# Designing a nanobody against TsaE

The target was the tRNA threonylcarbamoyladenosine biosynthesis protein TsaE, from a candidate-phylum bacterium.

Target sequence: MSTDKTLQLSSASFEETEKLGEAIGRQLKGGEVIELTSDLGGGKTTFVRGLARGMGSSDKVASPTFTVSKQYTAGDLRLVHYDFYRLHDPGLLQYELAEFIDDSKIITVVEWADIVHDVLPANRFTLSIKSTGDTSRQITAHVPTSLAYLLSEVS

Starting nanobody, numbered sequentially along the chain: DVQLVESGGGLVNPGGSLRLSCAASGRTVSDLNMGWFRQAPGKEREFVVAILKSGLTQDAVSLEGRFTISRDNAKNTVYLQINSLRPEDTAVYYCASGDKSFLDDLQSASTYDYWGQGTLVTVSS

In silico complex, binder last:
């Protein structure tokens, strides 16, 4: 039925990366799962800051690498951001993650998801960020047709 | 109306580099989505790379990052930098522009309203 797309994007600055996140964030309806991959310091938190702003959150966005997760409120929606970088075993967090993925009012963003990959739905937006300079990034997006609306306002 | 004029094509050796130019008139290039397409002999026109109004760029995954778009707003010109040229890069290269901001559809020629006449790049064997 649907065909996934692979898009390569280049961002020249942190501002462009954040604006990309913001444009996507404005389209979030609840229930979406977003997988982020990159090397350390690749701009994932910058992208999530954009997402939260686009959703309408005024919460301060910070990396969840040491806390494993952070949550941000935007009206009746909630953005839950996991970073499994420091974990070898998700333990009970995999059950929490599975519960959040099924919640229509939660957007779930997952970094370093190897240890929870089996929990993630096939119907998810995947975004890989690779450093190409101090502030520049190559961004590869894998976009199921059902989630193509997330890109409708990127300009 | 937008008018686009490509230049910079020619004969080049394999492994070389080439920069194509697309001079625009009628509208400012930063107000448009701008793209490069190419058409090899006997083949359909294919997407190469595009730049959005915002400055974000999208390139064809199959081209392995060898093609880079940039723009110079002061000269109202868009460039295509082609590196590591191969014989299969031989084609007529077209500059295109459009108003619509559909990142997931920028690779479709139908997204673009205005086209240049093309410039020929020939990579010797």
């Amino acid at each position: 039925m649907s065909t996934d797309k692979t898009l390569q994007l280049s961002s020249a600055s942190f501002e462009e990366t954040e604006k990309l996140g913001e444009a996507i964030g404005r389209q979030l309806k609840g229930g979406e799962v977003i997988e982020l991959t990159s090397d350390l310091g690749g701009g994932k938190t910058t992208f999530v800051r954009g997402l939260a702003r686009g959703m309408g959150s005024s919460d301060k966005v910070a990396s969840p690498t040491f806390t494993v997760s952070k949550q941000y409120t935007a009206g009746d929606l909630r953005l839950v951001h996991y970073d499994f970088y420091r974990l070898h075993d998700p333990g009970l967090l995999q059950y929490e993650l599975a519960e959040f993925i099924d919640d229509s009012k939660i957007i779930t963003v997952v970094e370093w998801a190897d240890i929870v990959h089996d929990v993630l739905p096939a119907n998810r937006f995947t975004l890989s960020i690779k450093s190409t300079g101090d502030t520049s990034r190559q961004i590869t997006a894998h976009v199921p047709t059902s989630l193509a609306y997330l890109l409708s306002e990127v300009s | 109306d937008v008018q686009l004029v490509e230049s910079g094509g020619g004969l080049v050796n394999p492994g070389g580099s080439l920069r194509l130019s697309c001079a625009a008139s009628g509208r400012t290039v930063s107000d448009l989505n701008m793209g490069w397409f190419r058409q090899a002999p006997g083949k359909e026109r294919e997407f190469v790379v595009a730049i959005l109004k915002s400055g974000l760029t999208q390139d064809a995954v199959s081209l392995e990052g060898r093609f880079t778009i940039s723009r110079d707003n002061a000269k109202n010109t868009v460039y295509l930098q082609i590196n590591s040229l191969r014989p299969e890069d031989t084609a007529v290269y077209y500059c295109a522009s459009g108003d619509k901001s559909f990142l997931d559809d920028l690779q479709s020629a139908s997204t673009y309203d205005y086209w240049g006449q093309g410039t020929l790049v020939t990579v010797s064997s």

All structures and outcomes here were computed, and none were measured.

Step 1. S54T/L56P changed the nanobody's CDR2 loop, where Ser54 hydrogen-bonded to the backbone of target Ser155 and Leu56 rested against target Ser11 and Leu20. With both mutations present, the predicted hold on the target loosened sharply. No reliable binding pose emerged. Proline restricts the backbone and has less reach than leucine, either of which may have hurt.

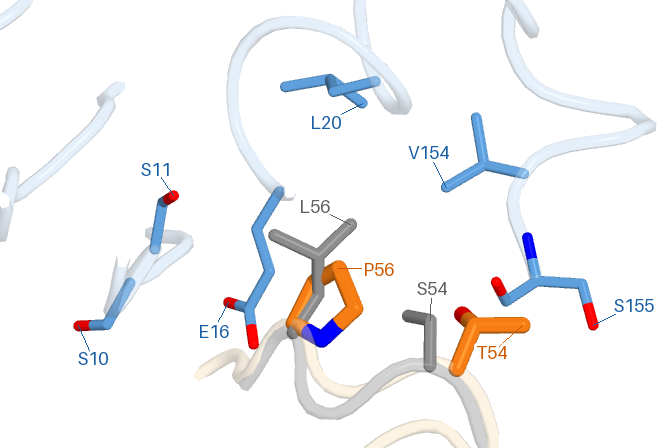
S54T/L56P overlaid on the reference pose near target Ser11, Leu20 and Ser155, with old side chains gray, new ones orange and target residues blue. These views use one predicted model apiece and draw its polar contacts as dashes; only those that persist from model to model count as bonds in the text.

Step 2. S101W/L103S altered CDR3, where Ser101 touched target Ser155 and Leu103 nestled among target Leu7, Leu9, Leu151 and Val154. The complex was predicted to be far less stable than the starting design, still the reference. Its arrangement was uncertain, but a small, polar serine would probably leave that hydrophobic patch poorly covered.

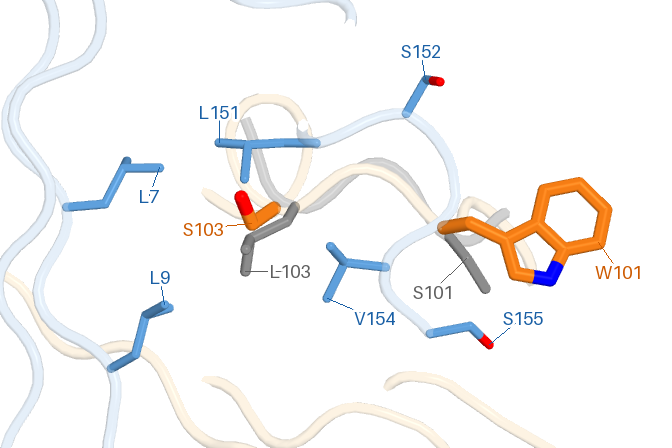
S101W/L103S overlaid on the reference pose near target Leu7, Leu9, Leu151 and Ser155.

Step 3. L56V/S101R shortened the side chain against target Ser11 and Leu20 and put a long, positive one beside target Ser155. The prediction: a much worse binder. The model could not place it with confidence. Valine may have fallen short of leucine's contacts, though arginine could also have been responsible.

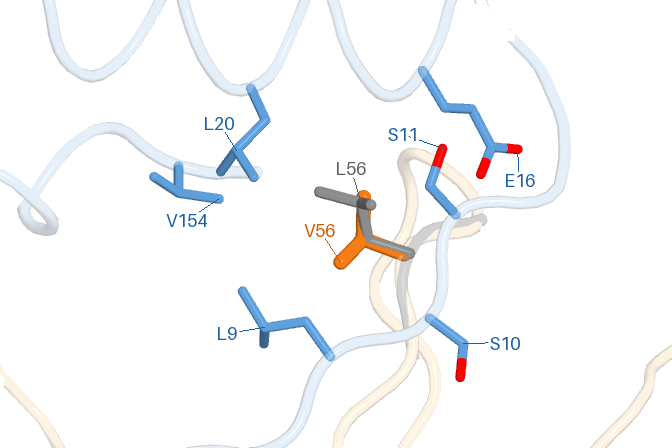
L56V overlaid on the reference pose near target Ser11, Glu16 and Leu20.

Step 4. L56S/D59P replaced the same leucine along with the binder's Asp59, which had no consistent target contact. The computed consequence was greatly weakened binding, with no dependable pose. Serine gives up leucine's nonpolar surface, and proline removes a backbone hydrogen-bond donor, so either could have contributed.

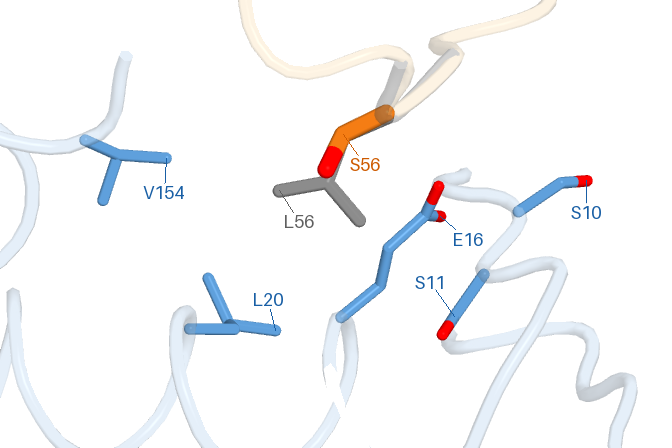
L56S overlaid on the reference pose near target Ser10, Ser11 and Leu20.

Step 5. S54K/L56F enlarged the binder residues facing target Ser155 and the Ser11/Leu20 surface. The model reported impaired binding, though the drop was milder than in the earlier steps. The pose was again doubtful. Phenylalanine may have preserved some of leucine's hydrophobic contribution while fitting less well.

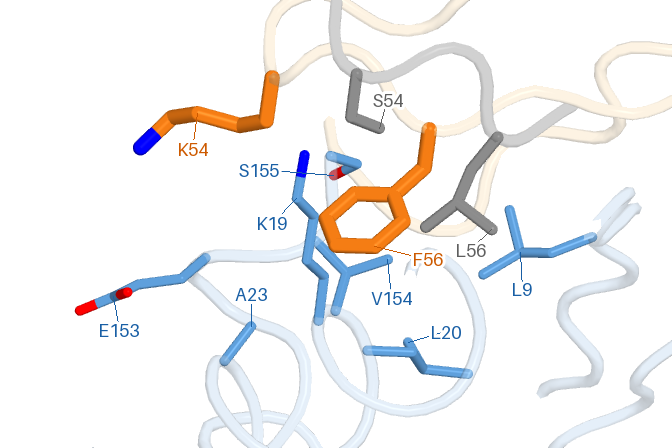
S54K/L56F with target Leu9, Lys19, Leu20 and Ser155.

Step 6. L56V/L103Y exchanged the binder leucine beside target Ser11 and the one in the patch around target Leu7 and Leu151. With this pair, the predicted grip slackened greatly, and no convincing pose was found. Tyrosine might be too bulky for the patch, but L56V had already appeared in another losing pair.

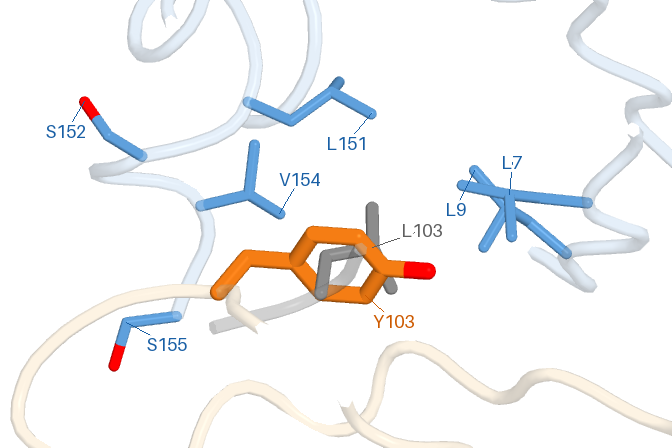
L103Y overlaid on the reference pose near target Leu7, Leu9, Leu151 and Val154.

Step 7. Q58L/S101K replaced Gln58, which only grazed the target strand from Leu7 to Leu9, and Ser101, beside target Ser155. The complex was predicted to be far more stable, and this design became the reference. Leu58 packed against target Leu7 and Leu9, while Lys101 formed a salt bridge with target Glu153. Nearby, the binder's Leu52 reached target Val154, Asp59 hydrogen-bonded to target Ser10, and Leu56 traded target Leu20 for Leu9. Both added hydrophobic cover and charge pairing plausibly helped, though their shares could not be separated.

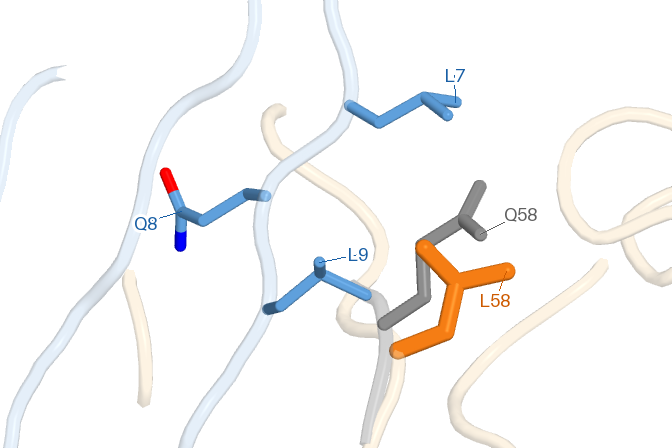
Q58L with target Leu7, Gln8 and Leu9.

Step 8. S54H/K101L changed the serine bonded to the backbone of target Ser155 and the lysine paired with target Glu153. The forecast: a far poorer binder than the new reference. No trustworthy pose remained. Leucine cannot pair with glutamate, and histidine may have crowded the target's chain end.

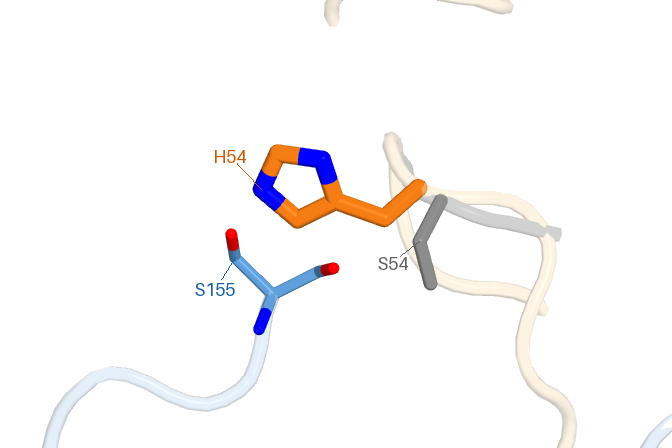
S54H overlaid on the reference pose beside target Ser155.

Step 9. G55L/L56R replaced the binder's Gly55, which just brushed target Glu16, and Leu56, now lying on target Leu9 and Ser11. Much weaker binding was the predicted result, and the pose was unresolved. Arginine would bring charge to a partly nonpolar surface, while losing glycine may have strained the loop.

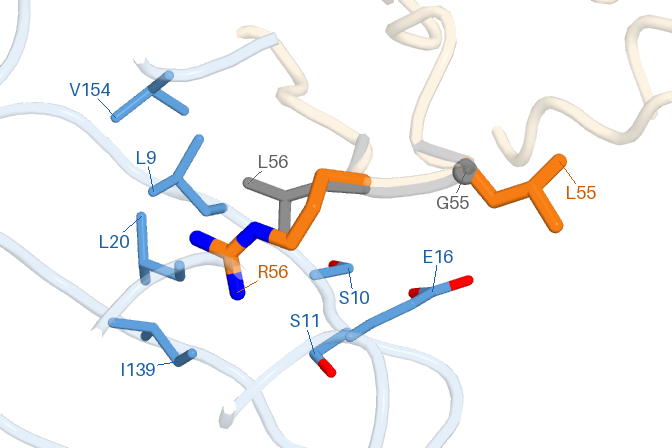
G55L/L56R overlaid on the reference pose near target Leu9, Ser11 and Glu16.

Step 10. L52I/D59N made conservative swaps in CDR2. Leu52 lay against target Val154 and Ser155, while Asp59 touched target Gln8, paired with its backbone and hydrogen-bonded to target Ser10. The model indicated improved binding, making this the reference. Ile52 and Asn59 kept the same contacts, so these alone did not explain the gain. Elsewhere, Lys101 settled against target Glu153 and Ser155 and made a backbone hydrogen bond with Val154, while Ser54 lost its bond to target Ser155. A subtle reseating may have helped.

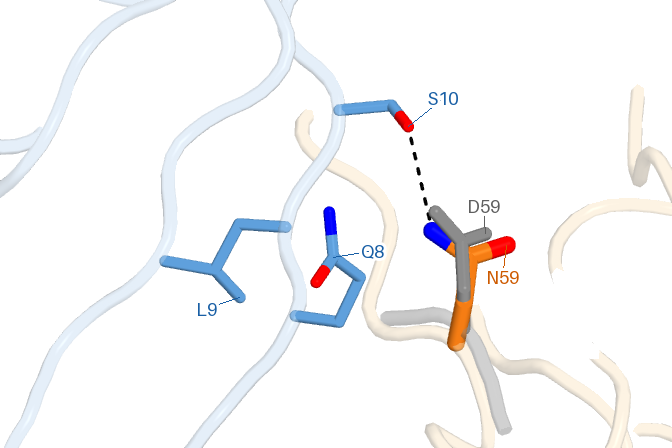
D59N with target Gln8, Leu9 and Ser10.

Step 11. T57H/L58H put histidines in place of Thr57, whose backbone paired with target Ser10, and Leu58, which covered target Leu7 and Leu9. With both in place, the computed hold became far looser. The binder had no well-defined position. Polar rings probably suited the target's leucines poorly and may have disturbed the backbone pairing.

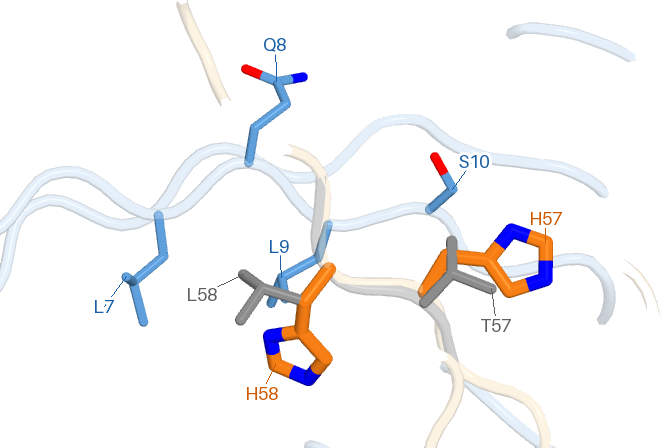
T57H/L58H overlaid on the reference pose along target Leu7 to Ser10.

Step 12. L56A/D104F replaced the binder leucine on target Leu9 and Ser11, along with Asp104, which touched target Lys5 and formed a salt bridge with it. The modelled complex was much less stable and its geometry unreliable. Losing hydrophobic packing and a charge pair together was a likely cause.

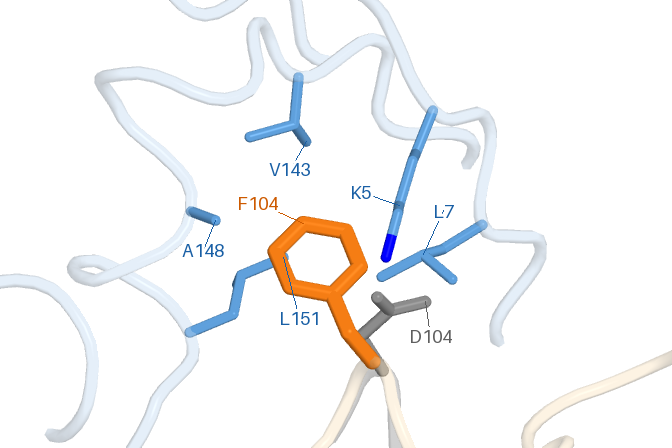
D104F with target Lys5, Leu7, Ala148 and Leu151.

Step 13. S54L/K101S changed Ser54, now only skimming target Glu16, Lys19 and Ser155, and Lys101, which lay along target Glu153 to Ser155. The expected result: a much worse binder. Leu54 made only glancing contact, and Ser101 offered a backbone hydrogen bond to target Ser155 in place of lysine's broader engagement. The binder's Leu56 shifted from target Leu9 to Glu16, Phe102 left target Leu151, and Val61 met target Gln8. The interface seemed to have slipped off its hydrophobic anchors.

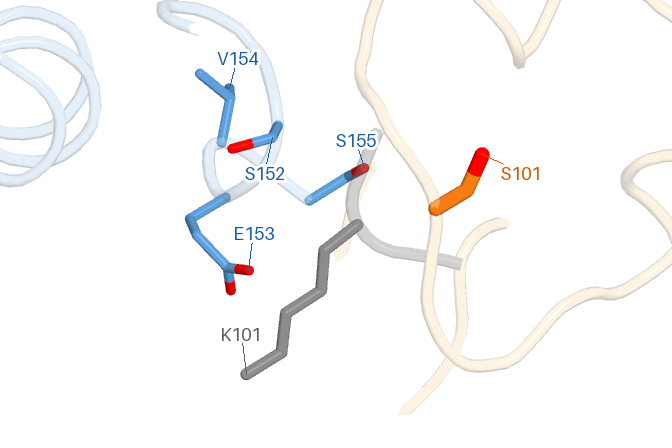
K101S with target Ser152, Glu153, Val154 and Ser155.

Step 14. L56A/L58I altered the binder leucines flanking target Leu9, which also touched target Ser11 and Leu7, respectively. The computed effect was a large loss of binding, with no credible pose. Isoleucine keeps leucine's hydrophobicity but branches differently. Because L56A had also featured in step 12, the trimming at position 56 may have been enough.

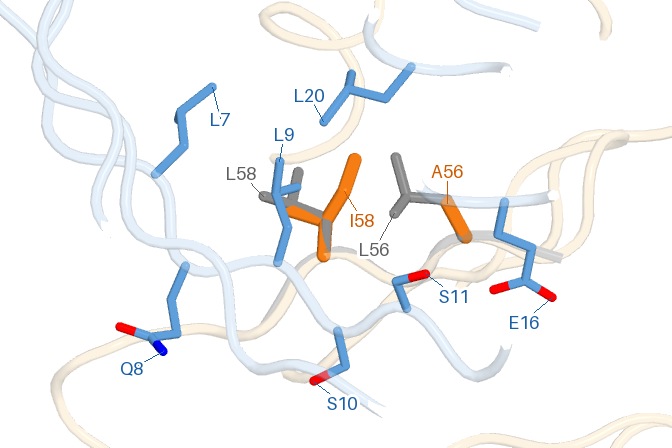
L56A/L58I overlaid on the reference pose near target Leu7, Leu9 and Ser11.

Step 15. L58N/L103A replaced the binder leucines that shared target Leu7 and Leu9. Leu103 also contacted target Val154 and Leu151, pairing with the latter's backbone. The model returned severely impaired binding and could not settle on a pose. A polar amide and a methyl group probably left too much of the patch uncovered.

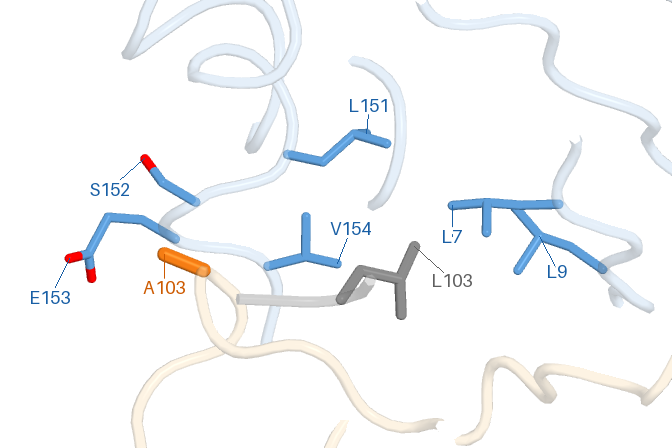
L103A overlaid on the reference pose near target Leu7, Leu9, Leu151 and Val154.

Step 16. F102N/D105E changed CDR3. Phe102 lay against target Ala148, Leu151 and Ser152, with a backbone hydrogen bond to Ser152, while Asp105 had no lasting target contact. With these mutations, the predicted hold tightened, and the design became the reference. Asn102 only grazed target Leu151 and Ser152, and Glu105 brushed target Lys5. The binder's Asp104 exchanged packing on Lys5 for a backbone hydrogen bond. Extra negative charge within reach of that lysine may have helped, but the contacts did not clearly explain the gain.

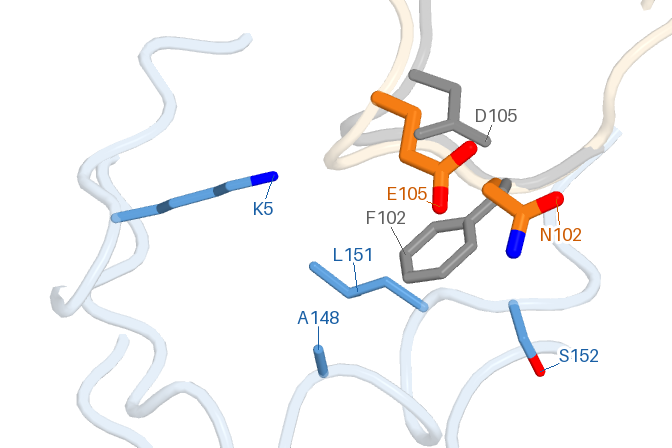
F102N/D105E with target Lys5, Ala148, Leu151 and Ser152.

The best design carried L52I/Q58L/D59N/S101K/F102N/D105E. It was predicted to bind far better than the starting nanobody, with a confidently modelled interface.

Final sequence: DVQLVESGGGLVNPGGSLRLSCAASGRTVSDLNMGWFRQAPGKEREFVVAIIKSGLTLNAVSLEGRFTISRDNAKNTVYLQINSLRPEDTAVYYCASGDKKNLDELQSASTYDYWGQGTLVTVSS

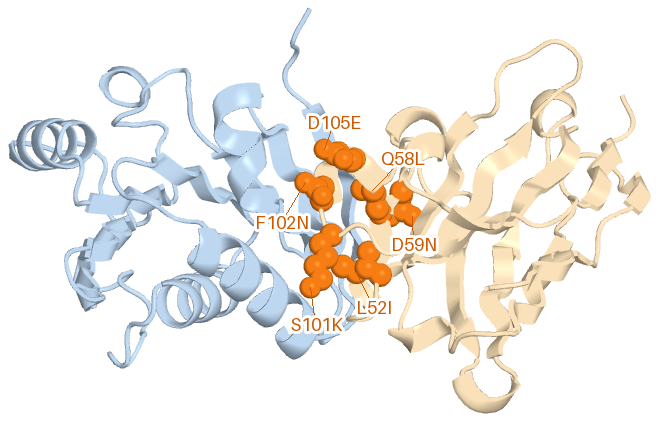
The final complex, with the target pale blue, the binder pale orange and the side chains changed from the start shown as orange spheres.

For this target, the predictions favored leucines at binder positions 56, 58 and 103, together covering target Leu7, Leu9, Leu151 and Val154, with Ile52 against Val154 and Ser155. The backbones of the binder's Thr57 and Asn59 paired with target Ser10 and Gln8, and that of Leu103 with target Leu151. At the edges, the favored residues were Lys101 along target Glu153 to Ser155 and an acidic Asp104 facing target Lys5. Position 102 did not need an aromatic ring.

The predictions argued against disturbing those leucines, since every variant that replaced one fared worse, whether the substitute was smaller, aromatic, polar or charged. Enlarging Ser54, or replacing Lys101 or Asp104, also appeared only in losing designs. Because all mutations came in pairs, these preferences are inferences, best supported where the pattern recurred, as at Leu56 and Leu103.